Scientist: The target is the UPF0102 protein FD169_7, from Bacillota.

Target sequence: MNKQALGQRGEVLACDYLRSTGHHIVCTNYRTRRGEIDIIAIKDGVLTFVEVKYRTDLELGHPAEAITKSKLSKFRITVLEYLQQKEIPAFSDMKFDAITILEYPGQPPQLELFEHILGP

Starting minibinder: PPLSLLQIIALFIYFEAKYELKKMKDKEEAEKILADMQELADIVASPDMTPDQAIELIKKYRDKYSKNPDIYTVLQSNIEAIKQYVKDNQ

Backbone model:
Amino acid sequence: MNKQALGQRGEVLACDYLRSTGHHIVCTNYRTRRGEIDIIAIKDGVLTFVEVKYRTDLELGHPAEAITKSKLSKFRITVLEYLQQKEIPAFSDMKFDAITILEYPGQPPQLELFEHILGP
Amino acid sequence: PPLSLLQIIALFIYFEAKYELKKMKDKEEAEKILADMQELADIVASPDMTPDQAIELIKKYRDKYSKNPDIYTVLQSNIEAIKQYVKDNQ
């Protein structure tokens, strides 16, 4: 499976997970000149910005290792650009999360939510 | 109307700090720090605030918390976000 197909599968799985936990998907693949946000979702007034990572067992990378300070800086600026739009959902709280998907051969995909990826 | 740069920075400061402070065992101290972050966020979001003034104010709060690495980093990261945004929109 090539990188584009893995990315698309990861986003589909992440959206399905978010919907299953009661989120409404606001948009996917929000892009600006400075970066991109894979998923933007809302649940109970909480606006959640999500980075999706798809991993196999042959890749020893951890979600934290895959998210560099440079990527976090781009993510933050892209969230800032999203929030400056005229029509965004009303919200009372916001979260910056990652969803990792580990898909081992012969096993169903395993999804984990990592809350608060913008921080030490 | 759309949120301004500094209104968004104020949101980042408050909510990033809120998440860092959930980890603290001393809940009374965490509430005191969060109140400081709310105060900082309110001033940063005020209509007369400029990016340069916001940076200087955030530095004062950052330095107040030099012994709290998590809060220090939240504030430093937001200083850097202001600087990057201004640079990119010149």

Colleague: All structures and outcomes here are model predictions, untested by experiment.

Scientist: The binder's Pro2, in a loop, rests against target Lys86. If I introduce Pro2Lys, does predicted binding go down?

Colleague: Yes, it drops. The lysine lies against target Gln84 instead. A flexible, positive side chain may be a poorer neighbour for Lys86 than a rigid proline.

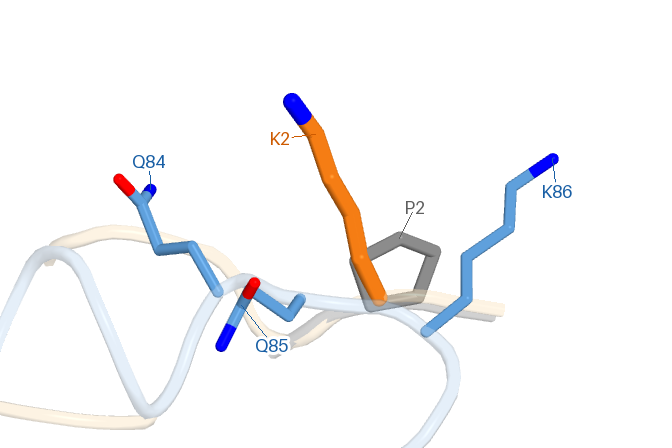
Pro2Lys near target Gln84, Gln85 and Lys86, with the old side chain gray, the new one orange and target residues blue. Only one of the repeated predictions is pictured each time, with dashes for its possible hydrogen bonds; the text goes by what most predictions agree on, which may be fewer bonds.

Scientist: In the binder's fourth helix, Asp70 touches target Pro120 and Ser77 grazes target Arg76. Is Asp70Asn/Ser77Asp a predicted gain, loss or neutral?

Colleague: A gain, so this becomes the working design. Asn70 still touches Pro120, and Asp77 forms a salt bridge with Arg76. That charge pairing could help, but the credit can't be divided between the replacements.

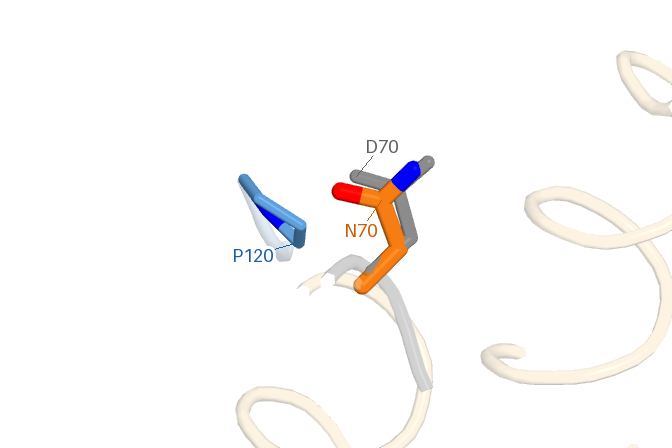
Asp70Asn beside target Pro120.

Scientist: Further along that helix, Ala81 hardly reaches target Arg76 and Ile77. Which way, if any, would Ala81Leu move predicted binding?

Colleague: Upward, and it joins the working design. Leucine packs against target Arg76, Ile77 and Leu80, probably burying greasy surface on the target helix that alanine is too short to cover.

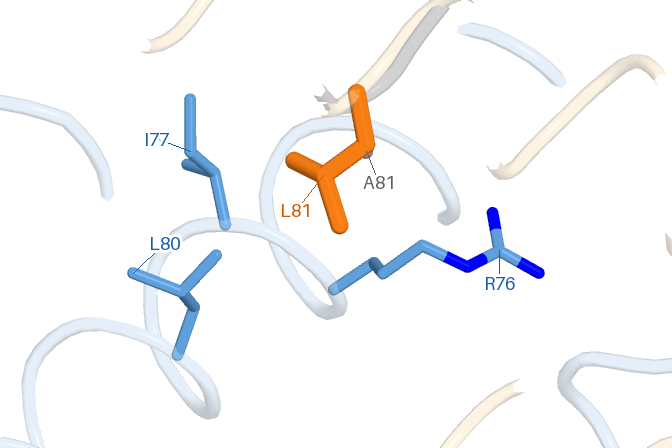
Ala81Leu with target Arg76, Ile77 and Leu80.

Scientist: Glu16, in the binder's first helix, forms a salt bridge with target Arg76. Tyr85, in the fourth, contacts target Leu80 and hydrogen-bonds to target Gln84. Does Glu16Tyr/Tyr85Phe lower predicted binding?

Colleague: Yes, it falls. Tyr16 lies against target Leu118 instead, and binder Phe12 loses touch with Arg76. Phe85 keeps its packing but has no hydroxyl for the hydrogen bond. Either replacement could be responsible.

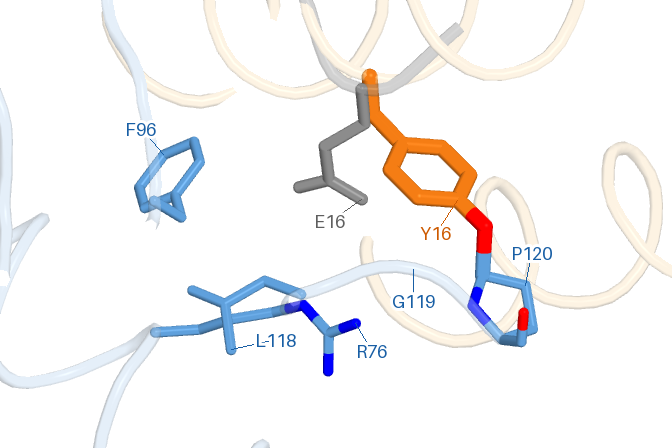
Glu16Tyr near target Arg76, Phe96, Leu118 and Pro120.

Scientist: The binder's Glu20, also in the first helix, touches target Pro120. How would you label Glu20Asp for predicted binding?

Colleague: Neutral, so the working design stands. The shorter acid settles against target His116, and binder Thr73 loses Pro120. These particular contacts seem to matter little.

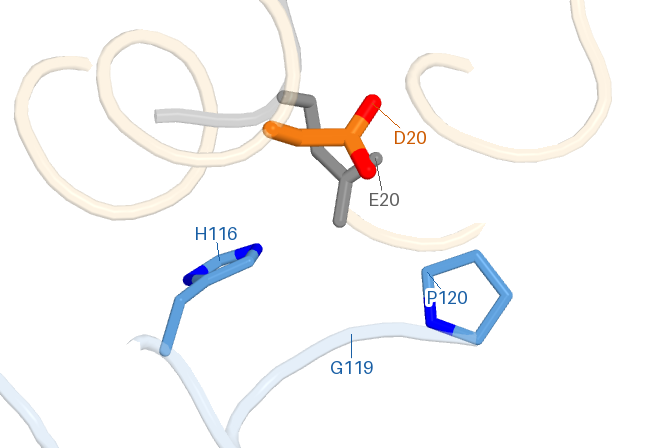
Glu20Asp with target His116, Gly119 and Pro120.

Scientist: Leu57, in the binder's third helix, makes no lasting contact with the target. Where does Leu57Ala send predicted binding?

Colleague: Nowhere; it stays put, and we keep leucine. Alanine makes no steady contact either, as suits a position away from the interface.

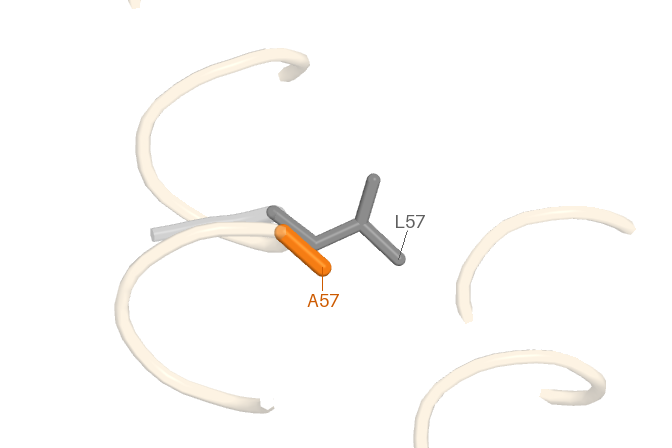
Leu57Ala, with no target residue close enough to draw.

Scientist: Phe12, in the binder's first helix, nestles among target Arg76, Val79, Leu80, Met94 and Phe96. With Phe12Trp, is binding expected to go down?

Colleague: Yes, it drops. Tryptophan keeps all those neighbours and adds target Leu83, so extra contact isn't necessarily an improvement. The larger ring may fit this mostly hydrophobic pocket less comfortably.

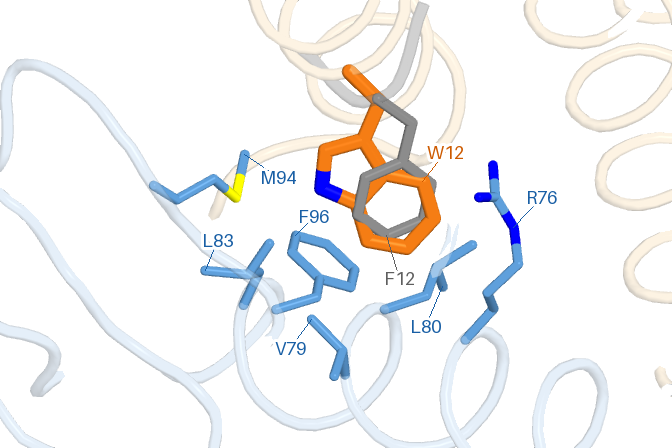
Phe12Trp among target Arg76, Val79, Leu80, Leu83, Met94 and Phe96.

Scientist: The binder's loop residue Leu3 brushes target Leu83, Gln84 and Ile88, while its first-helix Ile8 sits on target Leu80, Leu83 and Gln84. Gain, loss or neutral for Leu3Met/Ile8Val?

Colleague: Neutral in the prediction, and neither is kept. Met3 packs against target Leu83 and Phe91, and its backbone hydrogen-bonds to Gln84. Val8 gives up Gln84 but holds both leucines, which may be the contacts that count.

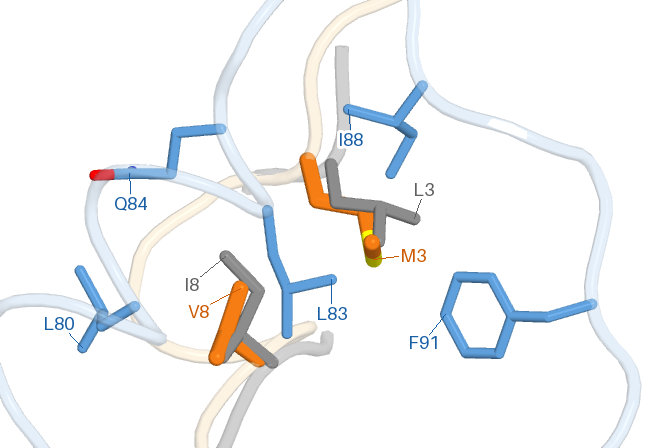
Leu3Met/Ile8Val with target Leu80, Leu83, Gln84, Ile88 and Phe91.

Scientist: Back to the binder's Phe12, in its pocket between the target's helix and strand. In what direction, if any, would Phe12Ser move predicted binding?

Colleague: Sharply downward. Serine only skims target Arg76 and Met94, presumably leaving the pocket empty. Taken with the tryptophan step, this suggests a site that suits a hydrophobic group of about phenylalanine's size.

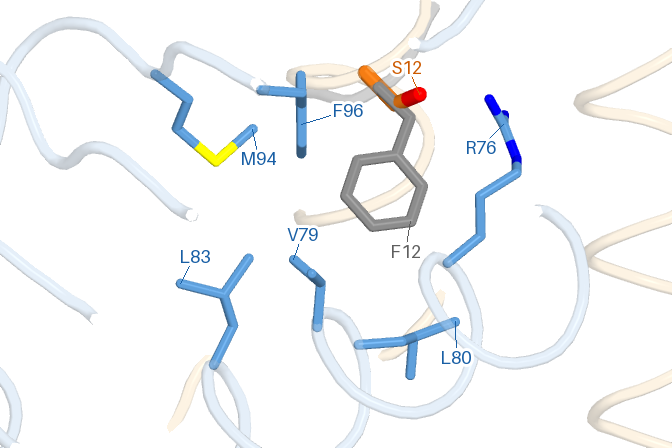
Phe12Ser with target Arg76, Val79, Leu80, Leu83, Met94 and Phe96.

Scientist: The binder's Ile8 lies on target Leu80, Leu83 and Gln84. If I introduce Ile8Phe, does predicted binding go down?

Colleague: Yes, steeply. The complex has no reliable predicted arrangement, so I can't describe new contacts. A rigid ring may be too bulky where the two helices meet.

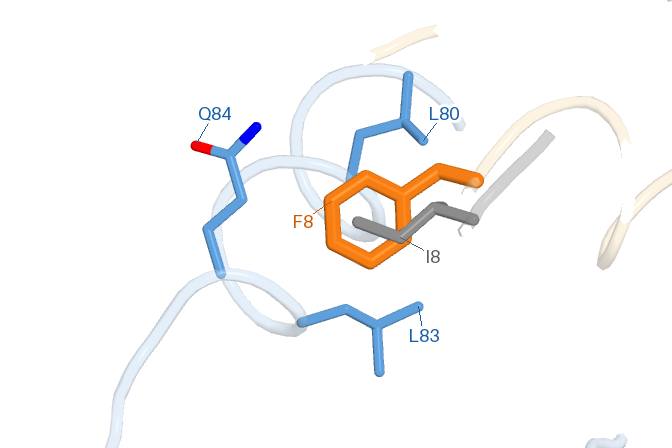
Ile8Phe near target Leu80, Leu83 and Gln84.

Scientist: Take Ile8 again, on those same residues, with the binder's Phe15, which covers Asp93 and Met94 on the target's strand. What is the predicted label for Ile8Leu/Phe15Gln?

Colleague: A large loss. Leu8 keeps isoleucine's partners, while Gln15 hydrogen-bonds to Asp93 but leaves Met94. Binder Phe12 also loses target Arg76, and binder Tyr85 stops packing against target Gln84. I suspect the missing ring at 15, though leucine's different shape could contribute.

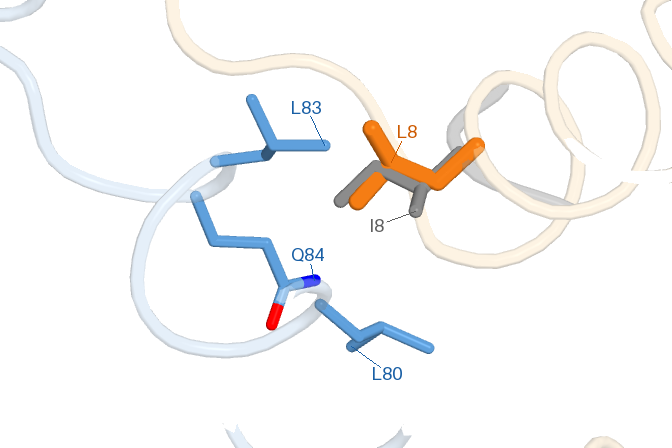
Ile8Leu with target Leu80, Leu83 and Gln84.

Scientist: In the binder's first helix, Leu11 touches target Phe91 and Glu16 pairs with target Arg76. Which way, if any, does Leu11Val/Glu16Leu move expected binding?

Colleague: Downward. Val11 touches target Met94 instead, and Leu16 trades the salt bridge for target Phe96 and Leu118. Losing Phe91 may hurt, or position 16 may disfavor greasy side chains; this step can't say which.

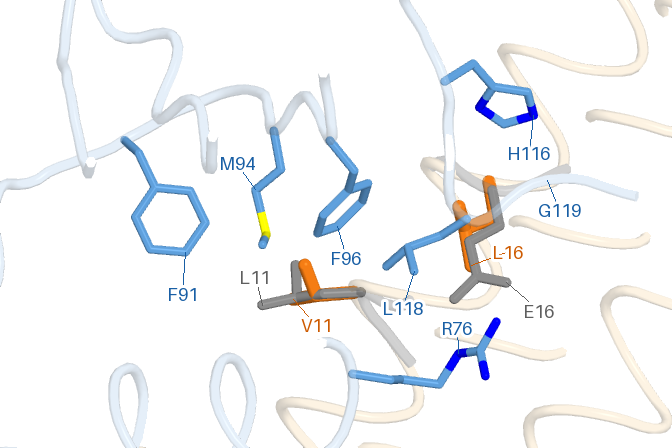
Leu11Val/Glu16Leu near target Arg76, Phe91, Met94, Phe96 and Leu118.

Scientist: Pro1, at the binder's tip, has no persistent target contact. Does Pro1Asn reduce predicted binding?

Colleague: No, it holds steady, and proline stays. Asparagine finds no stable partner either, so this position probably contributes little.

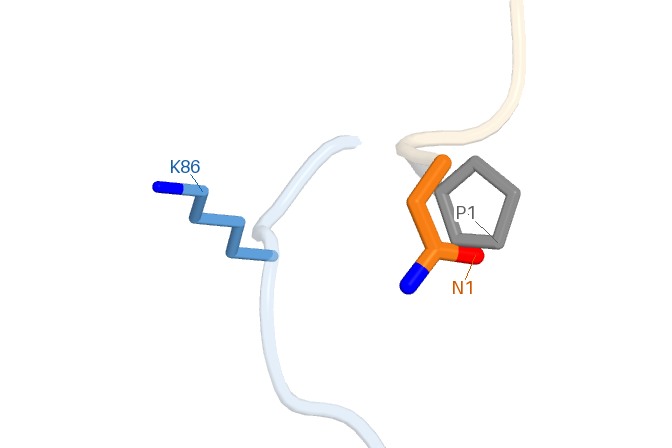
Pro1Asn near target Lys86.

Scientist: The binder's own Gln84, in its fourth helix, leans on target Ile77. Is Gln84Asn a predicted gain, loss or neutral?

Colleague: Neutral, and it isn't carried forward. The shorter amide leaves Ile77 and just grazes target Ser73, suggesting that the original contact is dispensable.

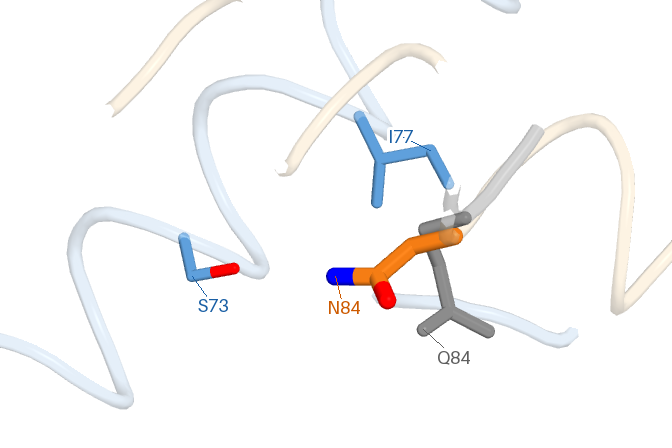
Binder Gln84Asn with target Ser73 and Ile77.

Scientist: The binder's Glu20 touches target Pro120, and its Asp77 only brushes target Arg76 in this comparison. How would Glu20Met/Asp77Thr shift predicted binding?

Colleague: It stays put, as does the working design. Met20 lies against target Gly119 and Pro120. Thr77 packs against Arg76, while binder Phe12 and Leu81 lose it. The earlier salt bridge from Asp77 may be inessential, unless methionine is compensating.

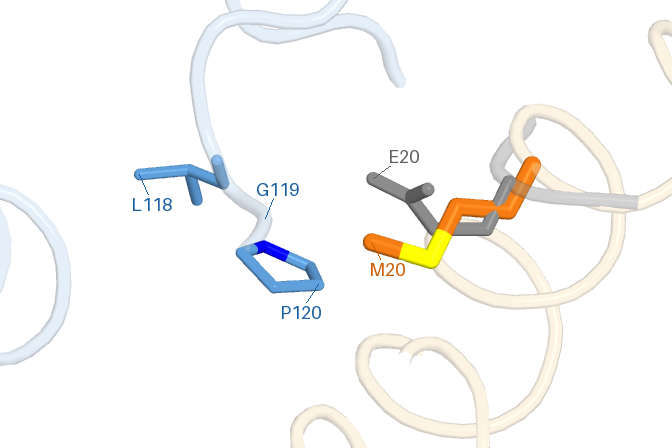
Glu20Met with target Leu118, Gly119 and Pro120.

Scientist: Now Ile8Val alone, where the binder's isoleucine meets target Leu80, Leu83 and Gln84. Does predicted binding go down?

Colleague: No, it holds steady, and we keep isoleucine. Valine again retains both leucines, while binder Leu3 picks up Leu83 and a backbone hydrogen bond to target Gln84. A compact, branched side chain seems sufficient here.

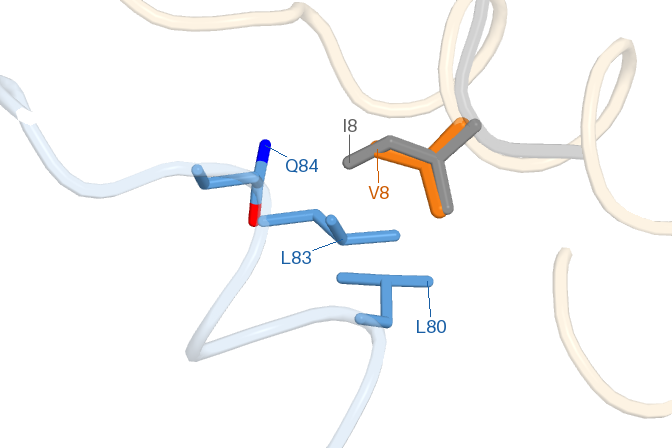
Ile8Val with target Leu80, Leu83 and Gln84.

Scientist: The binder's Glu16 has its salt bridge to target Arg76. Label Glu16Lys for predicted binding.

Colleague: A gain, and it enters the working design. Lysine hydrogen-bonds to the backbone of target His116 and lies against Pro120. Binder Phe12 exchanges target Arg76 and Leu80 for Leu83 and Pro120, and binder Leu5 touches Leu80. So that salt bridge appears expendable: a long side chain with an amine tip may do better by securing the target's C-terminal loop.

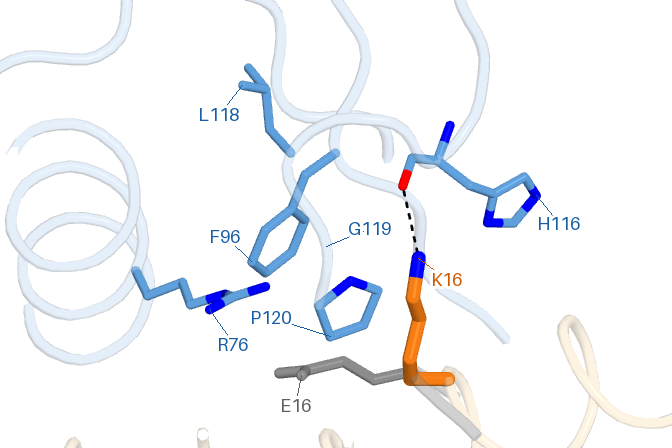
Glu16Lys near target Arg76, His116, Leu118 and Pro120.

Scientist: The binder's Lys16 now holds target His116 and Pro120, and its Leu3 lightly touches target Leu83, Gln84, Ile88 and Phe91. In what direction, if any, would Leu3Val/Lys16Leu move predicted binding?

Colleague: Far downward. Val3 only skims Leu83 and Gln84. Leu16 packs against target Phe96, His116 and Leu118, but its side chain cannot hydrogen-bond, and binder Phe12 loses Leu83 and Pro120. Position 16 is the likelier cause, given the earlier losses with tyrosine and leucine, but each came with a second replacement.

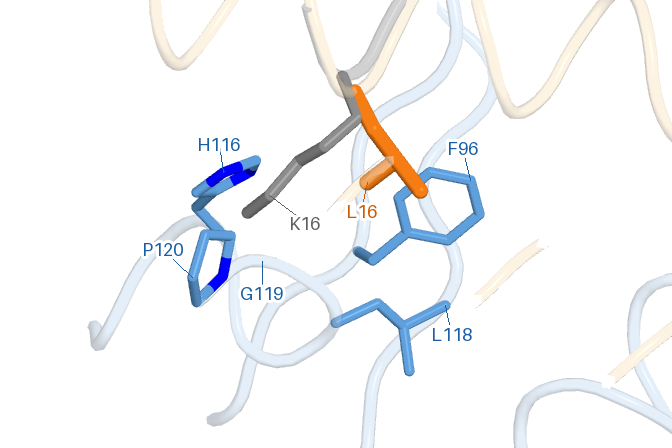
Lys16Leu with target Phe96, His116, Leu118 and Pro120.

Scientist: Asn89, at the end of the binder's fourth helix, hydrogen-bonds to target Arg34. If I introduce Asn89Tyr, does predicted binding go down?

Colleague: No, it holds steady, so asparagine remains. Tyrosine instead packs against target Glu81 and hydrogen-bonds to it, perhaps an even exchange of polar contacts.

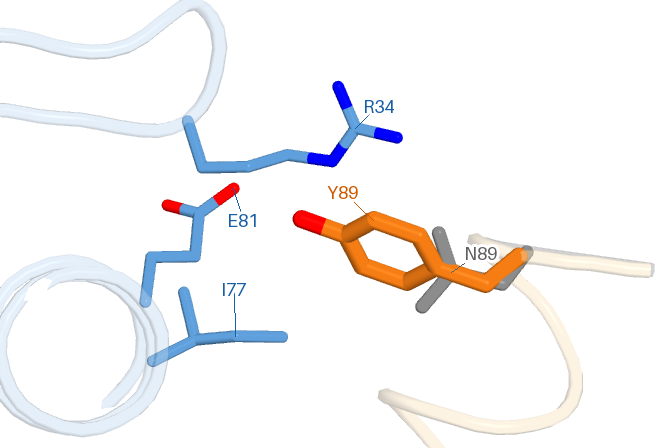
Asn89Tyr with target Arg34, Ile77 and Glu81.

Scientist: Which design comes out best overall?

Colleague: The one carrying Glu16Lys/Asp70Asn/Ser77Asp/Ala81Leu, which has a confidently modelled interface and is predicted to bind far better than the start.

Final sequence: PPLSLLQIIALFIYFKAKYELKKMKDKEEAEKILADMQELADIVASPDMTPDQAIELIKKYRDKYSKNPNIYTVLQDNIELIKQYVKDNQ

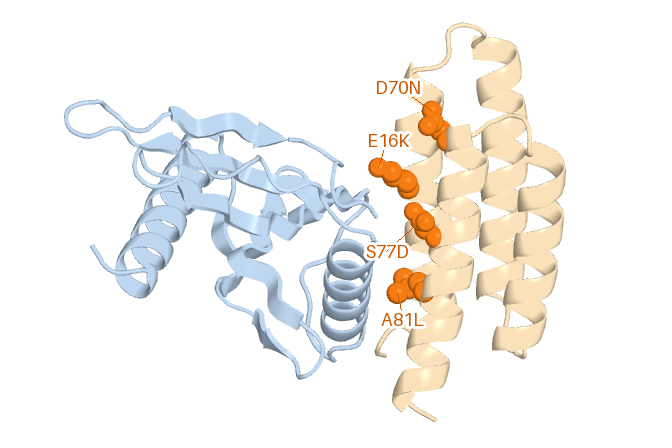
The final complex, with the target pale blue, the binder pale orange and side chains that differ from the start as orange spheres.

Scientist: So what does this target want from a binder?

Colleague: The predictions favor close-fitting hydrophobic side chains along the binder's first helix. That means phenylalanine at 12, between target Val79, Leu83, Met94 and Phe96, and isoleucine or valine at 8, against target Leu80 and Leu83. Leu11 and Phe15, over target Phe91 and Met94, look worth keeping, though neither is changed alone. At 16 they favor lysine, reaching the backbone of target His116.

On the fourth helix, they favor leucine at 81, covering target Arg76, Ile77 and Leu80. Asn70 and Asp77 are supported only as a pair. Polar contacts complete the modelled interface: binder Lys18 with target Asp93, binder Tyr85 with target Gln84, and binder Asp88 with target Arg34.

Binder positions 1, 20, 57, 84 and 89 tolerate the replacements tried. The predictions argue against phenylalanine at 8, tryptophan or serine at 12, lysine at 2 and, less certainly, glutamine at 15 and leucine or tyrosine at 16.